# Nanobody design against a putative transcriptional regulator from Mycobacterium kansasii

Target sequence: MLRAPHTEEPTNWSRRYKANLEKLASGDVNKVAEVVRDLWRRDQERGLSAGEKRMLAKARQILVGELALAESTDDAKAETILDEVLAAAS

Starting nanobody, numbered sequentially along the chain: QVQLVEYGGGSVQAGGYLRLSCVASGSFFALLDMGWYRQAPGKERELVASINIFGATNYADSVKGRFTISRDNAKNTVYLQMNSLKPEDTAVYYCAAILPTRGGREYWGQGTQVTVSS

The two are predicted to dock like this:
């Protein structure tokens, strides 16, 4: 049973949630980045359900690991990079 | 490390159109701000169009309404559709990618020539 966040139609939330799950399962770092980007922006505008918060946390963990490797740095610095990227775009 | 390769340059008559594409290597293209710059002989390189990670765009006044920037993260590609081309659009066009952090890493392509004849 899928849970809808505030004010969103249940079928739209379910479709969006499933689409994000497929992106995370894909093994494609760009698709993981899209999940992080979209959920982060949604959280800024209206908040996330508990399930979406867990999904965002997992997606961020994956992406931070990839950024740390790409930037030859540790996870803490990579997380700072990700936060700066998201903040700069807002 | 990001490498950028531009495609689609060439010669056209004034009033014509061209579509430039820029293919990026790398595993985190979706986190890069992308842009097109141009440089005519004897002039400074100038921003033509940019698109951020959320899809928000910005254009130089000289190209507004004629040029459209877009991106396709699945293909690691940014595009510049150039319509109603004018001789003053003649330049080398460069693709640029920016990781928008305080250090501001910039990546540049080699450029592609666009020539618009009257």
């Amino acid at each position: 049973m899928l849970r809808a966040p505030h004010t969103e139609e249940p079928t739209n939330w379910s479709r969006r949630y499933k689409a994000n799950l497929e992106k995370l399962a894909s093994g494609d770092v760009n698709k993981v980045a899209e999940v992080v980007r979209d959920l982060w922006r949604r959280d800024q505008e209206r908040g996330l359900s508990a399930g979406e918060k867990r999904m965002l946390a997992k997606a961020r963990q994956i992406l931070v690991g990839e950024l740390a490797l790409a930037e030859s740095t540790d996870d803490a610095k990579a997380e700072t990079i990700l936060d700066e990227v998201l903040a700069a775009a807002s | 490390q990001v490498q950028l390769v531009e495609y689609g340059g060439g010669s056209v008559q004034a009033g014509g159109y061209l579509r430039l594409s820029c293919v990026a290597s790398g595993s985190f293209f979706a986190l890069l701000d992308m842009g097109w710059y141009r440089q005519a002989p004897g002039k400074e390189r100038e921003l033509v169009a940019s698109i951020n990670i959320f899809g928000a765009t910005n254009y130089a006044d000289s190209v507004k309404g004629r040029f459209t920037i877009s991106r396709d993260n699945a293909k690691n590609t940014v595009y510049l559709q150039m319509n109603s081309l004018k001789p003053e659009d003649t330049a080398v066009y460069y693709c640029a990618a920016i990781l928008p952090t305080r250090g501001g890493r910039e990546y540049w392509g080699q450029g592609t020539q666009v020539t618009v004849s009257s």

All structures and changes in binding described here are computer predictions, not laboratory measurements.

## 1. Positions 28, 100 and 101

The replacements are F to Y at position 28 (CDR1), and P to Y at 100 and T to L at 101 (CDR3). The original residues rest against target helices: F28 on L67 and A70, P100 on V85, and T101 on I81.

The model says the interface is about as strong as before, so the parent sequence stays. Y28 keeps its packing and adds a hydrogen bond to target E71, Y100 moves to target A88, and L101 makes no lasting contact. Gains and losses may cancel.

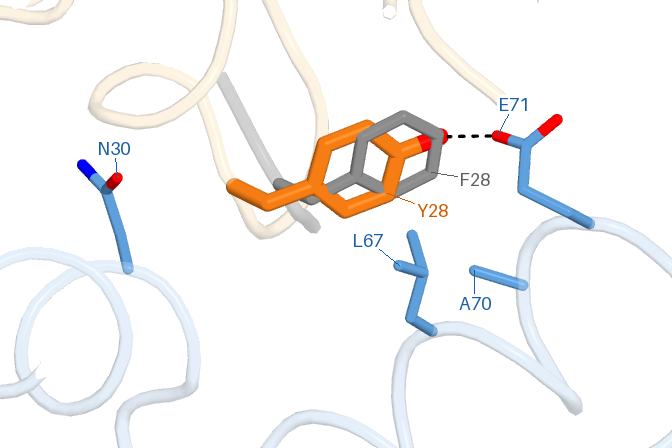
F to Y at 28 near target L67, A70 and E71, with the old side chain gray, the new one orange and target residues blue. These views use one predicted model apiece and draw its polar contacts as dashes; the text counts only contacts that most of the models share.

## 2. Positions 30, 54 and 102

This variant has A to Q at position 30, F to L at 54 (CDR2) and R to Q at 102. A30's backbone hydrogen-bonds to target N30, F54 lies against target R37, W40, R41 and A89, and R102 grazes target E84.

Predicted binding is weaker, and the variant cannot be placed reliably. Leucine may cover the target's arginines and tryptophan less well than a flat ring.

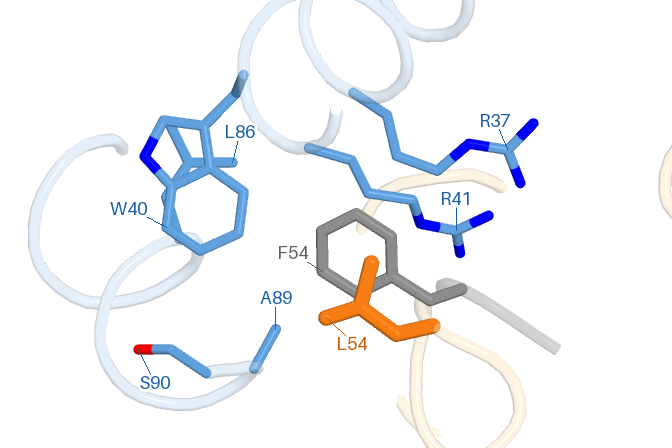
F to L at 54, with target R37, W40, R41 and A89.

## 3. Positions 31, 100 and 104

The binder is changed by L to I at position 31, P to G at 100 and G to S at 104. L31 packs against target A33, L63, L67, L82 and V85, P100 meets target V85, and G104 has no regular partner.

The predicted effect is stronger binding, and this becomes the parent sequence. I31 keeps only target A33, G100 brushes the target, and S104 stays free. Binder L99 gains target E71, while T101 loses target I81. The contacts do not explain the gain, though glycine may let CDR3 settle differently.

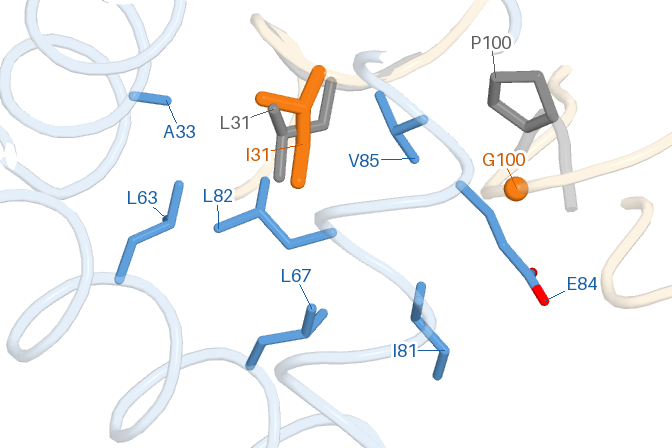
L to I at 31 and P to G at 100, with target A33, L63, L82 and V85.

## 4. Positions 27, 53 and 99

The replacements are S to D at position 27, I to W at 53 and L to N at 99. S27 touches target V29, and L99 target E71 and I81. I53 packs against target R37, V85 and A89, with a backbone hydrogen bond to R37.

The model says the interface is much weaker and finds no dependable arrangement. Tryptophan may crowd position 53, while the polar replacements may suit their largely nonpolar neighbours poorly.

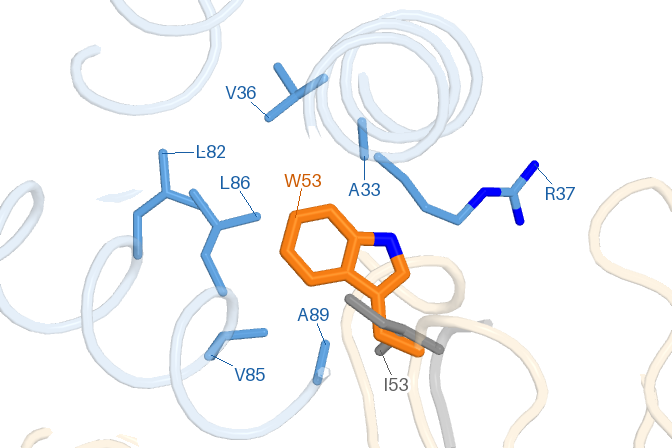
I to W at 53, with target R37, V85 and A89.

## 5. Positions 31, 100 and 105

This variant has I to L at position 31, G to P at 100 and R to K at 105. I31 touches target A33, and G100 skims target I81, E84 and V85. R105 lies against target I81 and E71, forming a salt bridge with the latter.

Predicted binding is weaker. L31 regains much of its hydrophobic packing, P100 meets target V85 and A88, and K105 keeps the salt bridge, but binder L99 and Y107 lose target E71. As in variant 3, the I31 and G100 pair fares better despite touching less.

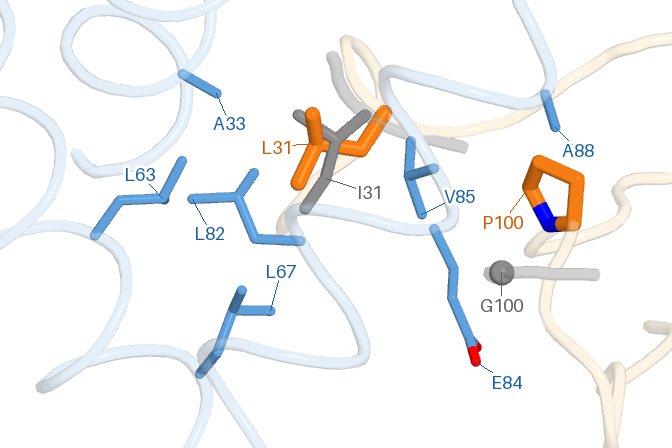
I to L at 31 and G to P at 100, with target A33, L63, V85 and A88.

## 6. Positions 54, 100 and 101

The binder is changed by F to Q at position 54, G to Q at 100 and T to R at 101. F54 covers target R37, R41 and A89, while G100 and T101 sit loosely near target E84.

A large loss of binding is predicted, with no reliable placement. Removing the ring at 54 is again a plausible cause, as is added bulk in CDR3.

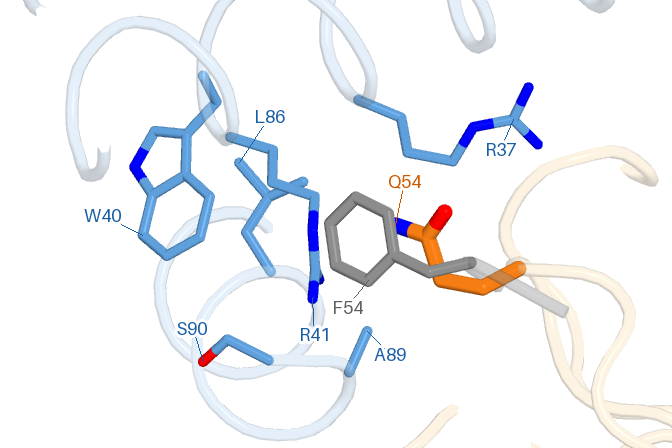
F to Q at 54, with target R37, W40, R41 and A89.

## 7. Positions 29, 54 and 98

The replacements are F to V at position 29, F to W at 54 and I to G at 98. F29's backbone hydrogen-bonds to target N30, F54 covers target R37, R41 and A89, and I98 has no regular partner.

The model says the interface is much stronger, making this the parent sequence. Binder V29 keeps the backbone bond, and G98 stays free. W54 spreads over target R37, W40, R41, L86, A88 and S90, and hydrogen-bonds to the backbone of L86 and A88. Binder A30 gains a backbone bond to target R37, while R105 loses its salt bridge. Tryptophan's broader ring and NH donor probably contribute, although the replacement is not tested alone.

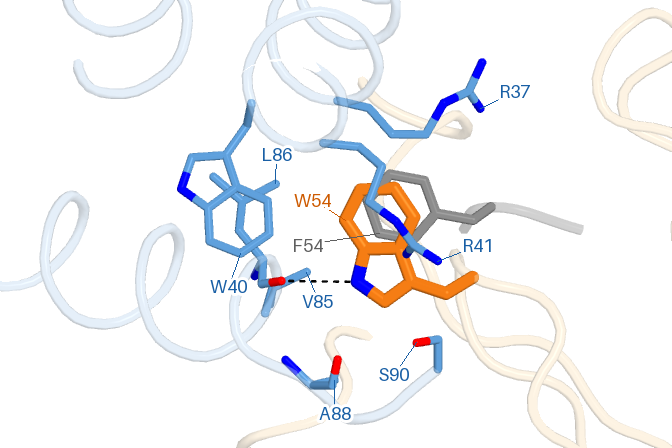
F to W at 54, with target R37, W40, R41, L86 and A88.

## 8. Positions 28, 99 and 101

This variant has F to W at position 28, L to P at 99 and T to S at 101. F28 packs against target V29, L63, L67 and A70, L99 against target E71, I81 and V85, and T101 against target E84 and V85.

Predicted binding is far weaker, and the model cannot settle on a complex. Tryptophan may overfill the site at 28, or proline may distort CDR3.

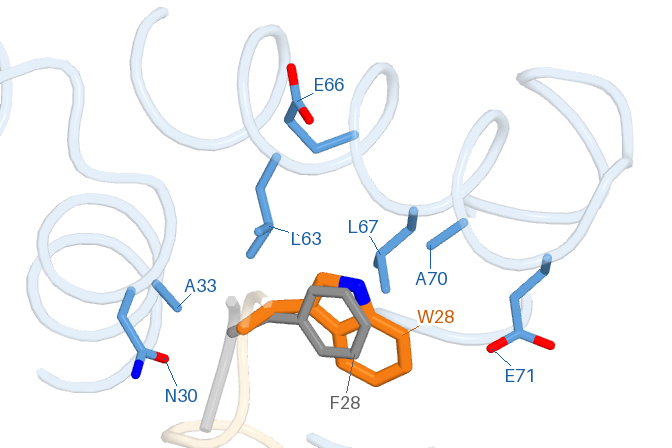
F to W at 28, with target L63, L67 and A70.

## 9. Positions 56, 105 and 106

The binder is changed by A to G at position 56, R to Y at 105 and E to R at 106. A56 touches target S90, R105 has no steady partner, and E106 sits near the like-charged target E71.

Essentially no net effect on binding is predicted, so the parent sequence stays. R106 forms a salt bridge with target E71, Y105 stays free, and G56 only skims the target. Losing the W54 bond to target A88 and T101's packing on target E84 may offset the better charge pairing.

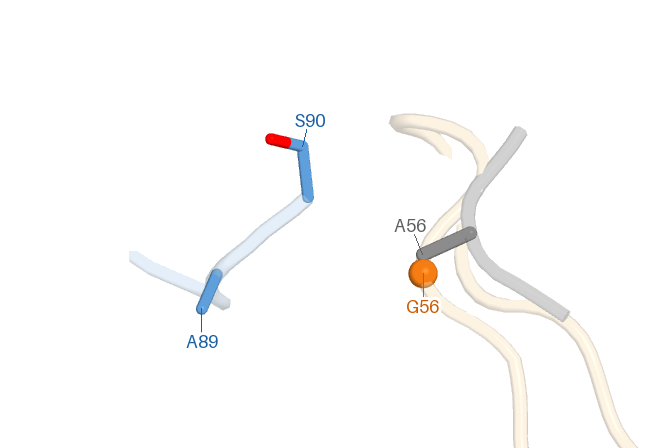
A to G at 56, with target A89 and S90.

## 10. Positions 32, 56 and 106

The replacements are L to S at position 32, A to G at 56 and E to R at 106. L32 has no regular partner, A56 touches target S90, and E106 lies near target E71.

The model says the interface is stronger, and this becomes the parent sequence. None of the new residues makes firm contact, but binder I31 gains target A33, N52 gains target A88, and T101 adds a backbone bond to target E84. Compared with variant 9, this one has S32 and keeps R105, so either may matter, perhaps by shaping the loops.

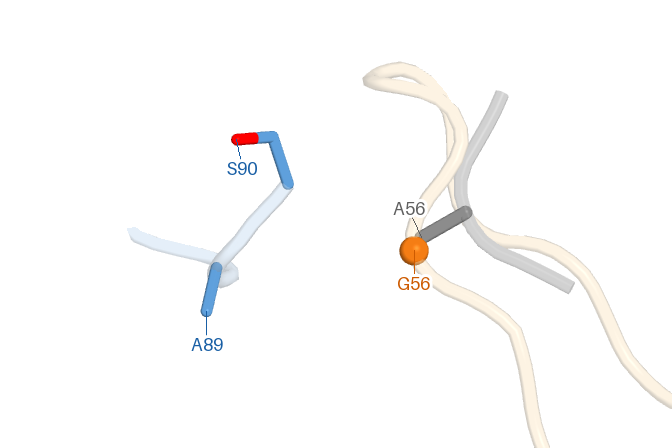
A to G at 56, beside target A89 and S90.

## 11. Positions 53, 101 and 103

This variant has I to A at position 53, T to I at 101 and G to H at 103. I53 packs against target V85, T101 hydrogen-bonds to target E84 through backbone and side chain, and G103 grazes target E71 and I81.

Predicted binding is weaker. A53 shifts to target R37 and H103 meets target I81, but I101 loses its hold and binder N52 leaves target A88 and A89. Isoleucine lacks threonine's hydroxyl, which may account for part of the loss.

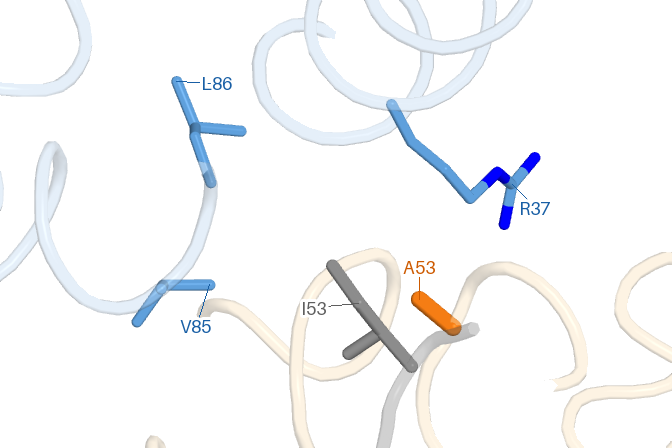
I to A at 53, with target R37, V85 and L86.

## 12. Positions 30, 54 and 104

The binder is changed by A to S at position 30, W to F at 54 and S to G at 104. A30 touches target A33 and E34 and makes backbone bonds to target N30 and R37. W54 covers the site from target R37 to S90, and S104 hydrogen-bonds to target E71.

The predicted result is severe impairment. S30 adds bonds to target N30, but G104 hardly reaches target E71. F54 keeps target R37, W40 and R41 while losing the bond to target L86. The lost hydrogen bonds and smaller ring probably outweigh the additions.

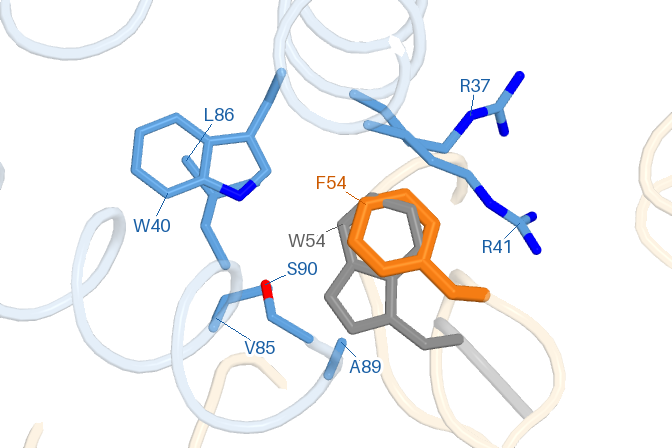
W to F at 54, with target R37, W40, R41 and L86.

## 13. Positions 27, 56 and 102

The replacements are S to W at position 27, G to A at 56 and R to E at 102. S27 brushes target N30, and G56 target A89 and S90. R102 lies along target T80, I81 and E84, with a backbone bond to E84.

The model says the interface is much weaker. W27 reaches target A70, but A56 and E102 make no lasting contact, and binder T101 loses its bonds to target E84. Repulsion between the two glutamates may displace CDR3.

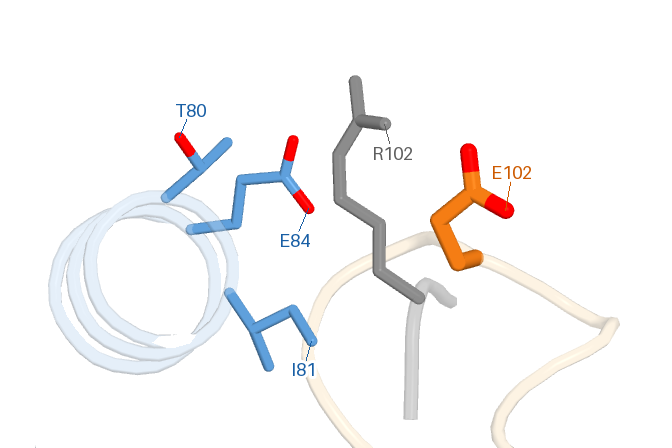
R to E at 102, with target T80, I81 and E84.

## 14. Positions 53, 54 and 98

This variant has I to L at position 53, W to F at 54 and G to Y at 98. I53 touches target V85, W54 packs broadly and bonds to target L86, and G98 is free.

Predicted binding is far weaker, with no trustworthy placement. This agrees with a preference for tryptophan at 54, though L53 or Y98 could also disturb the loops.

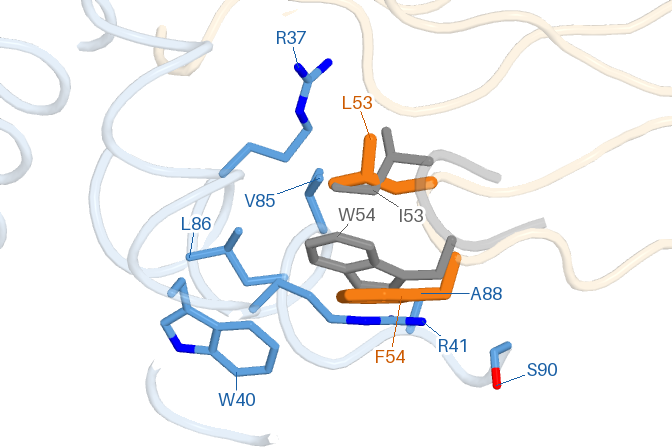
W to F at 54 and I to L at 53, overlaid on the parent pose, with target R37, W40, V85 and L86.

## 15. Positions 55, 56 and 100

The binder is changed by G to S at position 55, G to N at 56 and G to S at 100. G55 and G56 skim the target's end at S90, and G100 skims target E84 and V85.

Binding is predicted to fall. S55 and N56 find no partner, and S100 only grazes target V85. Binder N52 loses target A88 and A89, and T101 loses its backbone bond to target E84. The glycines may permit loop shapes that position these neighbours.

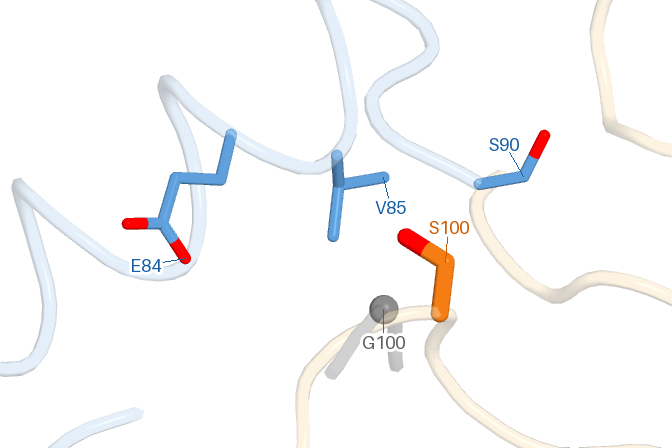
G to S at 100, with target E84 and V85.

## 16. Positions 28, 30 and 100

The replacements are F to W at position 28, A to Q at 30 and G to W at 100. F28 packs against target V29, L63, E66, L67 and A70. A30 sits against the target helix from N30 to R37, and G100 grazes target E84 and V85.

The model says the interface is much weaker and offers no convincing complex. Each replacement adds bulk, so crowding is plausible.

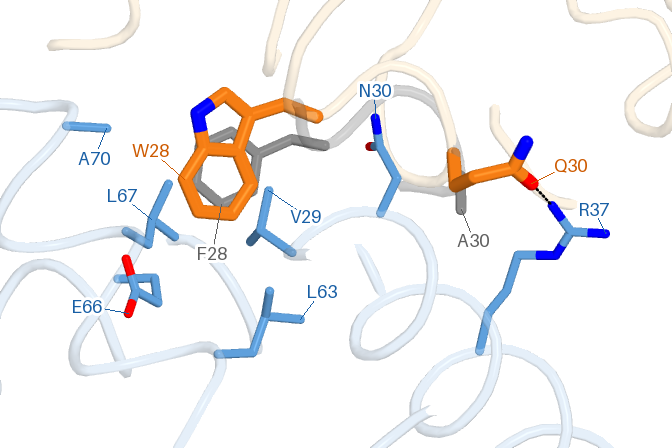
F to W at 28 and A to Q at 30, with target N30, R37, L63 and L67.

## 17. Positions 28, 30 and 100

This variant has F to N at position 28, A to N at 30 and G to Y at 100. F28 occupies the largely hydrophobic patch around target L67, A30 bonds to target N30 and R37, and G100 lies near target V85.

Predicted binding is far weaker, and the placement is uncertain. Asparagine probably covers the patch poorly, while positions 30 and 100 may lack room.

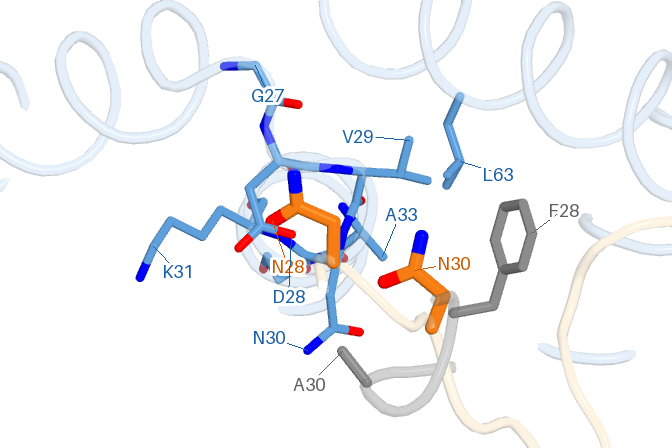
F to N at 28 and A to N at 30, overlaid on the parent pose, with target V29, N30, A33 and L63.

## 18. Positions 28, 31 and 105

The binder is changed by F to L at position 28, I to E at 31 and R to P at 105. F28 covers the patch around target L67, I31 touches target A33, and R105 brushes target E71.

A steep drop in binding is predicted, without a dependable structure. Possible causes are the lost ring, a charge in nonpolar surroundings and proline's constraint on CDR3.

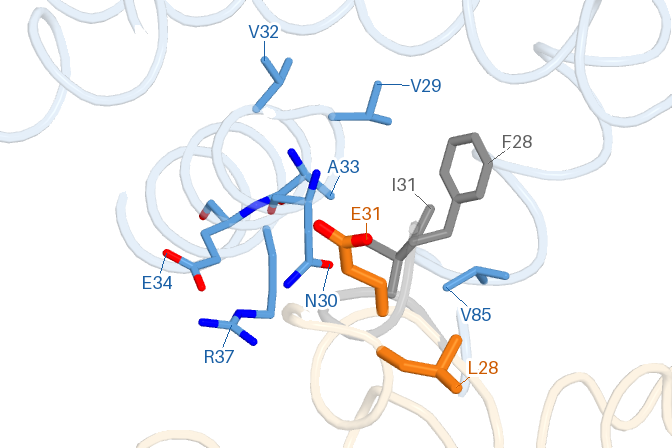
F to L at 28 and I to E at 31, overlaid on the parent pose, with target V29, A33 and V85.

## 19. Positions 52, 101 and 104

The replacements are N to F at position 52, T to W at 101 and S to N at 104. N52 touches target A88 and bonds to the backbone of target A89. T101 and S104 hydrogen-bond to target E84 and E71, respectively.

The model says the interface is much weaker and cannot place the binder reliably. Larger side chains may disrupt these short polar links.

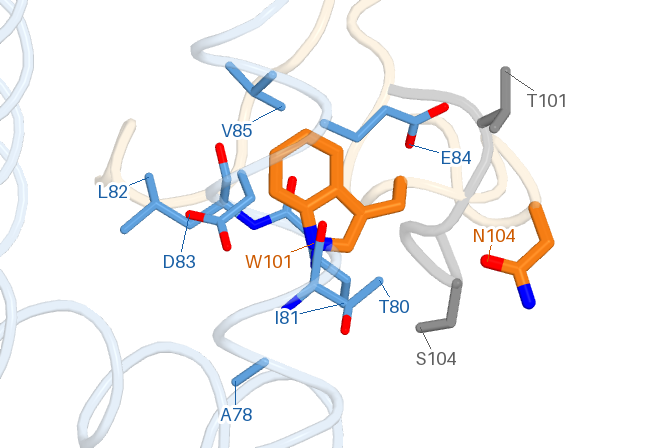
T to W at 101 and S to N at 104, overlaid on the parent pose, with target I81, E84 and V85.

## What the predictions favor

The best design is variant 10, which also carries the replacements from variants 3 and 7. Its interface is confidently modelled, and its predicted binding is far stronger than that of the starting nanobody.

Final sequence: QVQLVEYGGGSVQAGGYLRLSCVASGSFVAISDMGWYRQAPGKERELVASINIWGGTNYADSVKGRFTISRDNAKNTVYLQMNSLKPEDTAVYYCAAGLGTRGSRRYWGQGTQVTVSS

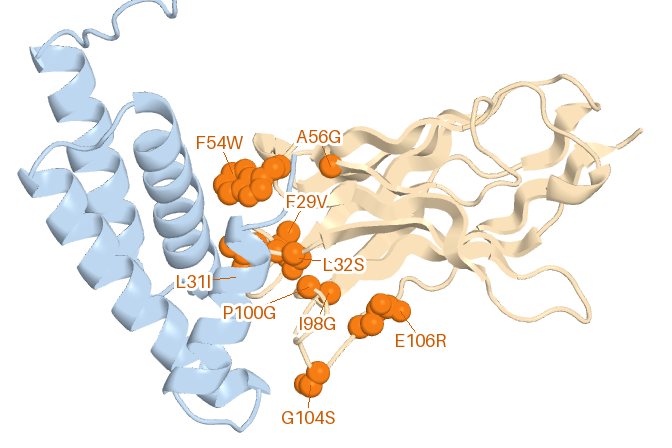
The final complex, with the target pale blue, the binder pale orange and side chains that differ from the start as orange spheres.

The predictions favor aromatic anchors in CDR1 and CDR2. Binder F28 covers the hydrophobic patch around target L63, L67 and A70, where tyrosine also appears tolerated. Binder W54 lies against target R37, W40 and R41 and hydrogen-bonds to the backbone of target L86.

Between the anchors, the model prefers a small A30, whose backbone bonds to target N30 and R37, and nonpolar I31 and I53 against target A33 and V85. Binder N52 holds the target's tail. In CDR3, the hydroxyls of T101 and S104 suit target E84 and E71, with R102 lying beside E84. Glycines at 56, 98 and 100 may help the loops fit.

Because replacements always come in groups, the warnings are inferences. The predictions argue against a smaller side chain at 54, tryptophan or nonaromatic residues at 28, bulk at 30 or 53, acidic residues at 31 or 102, and prolines in the current CDR3. More contacts alone do not guarantee stronger predicted binding.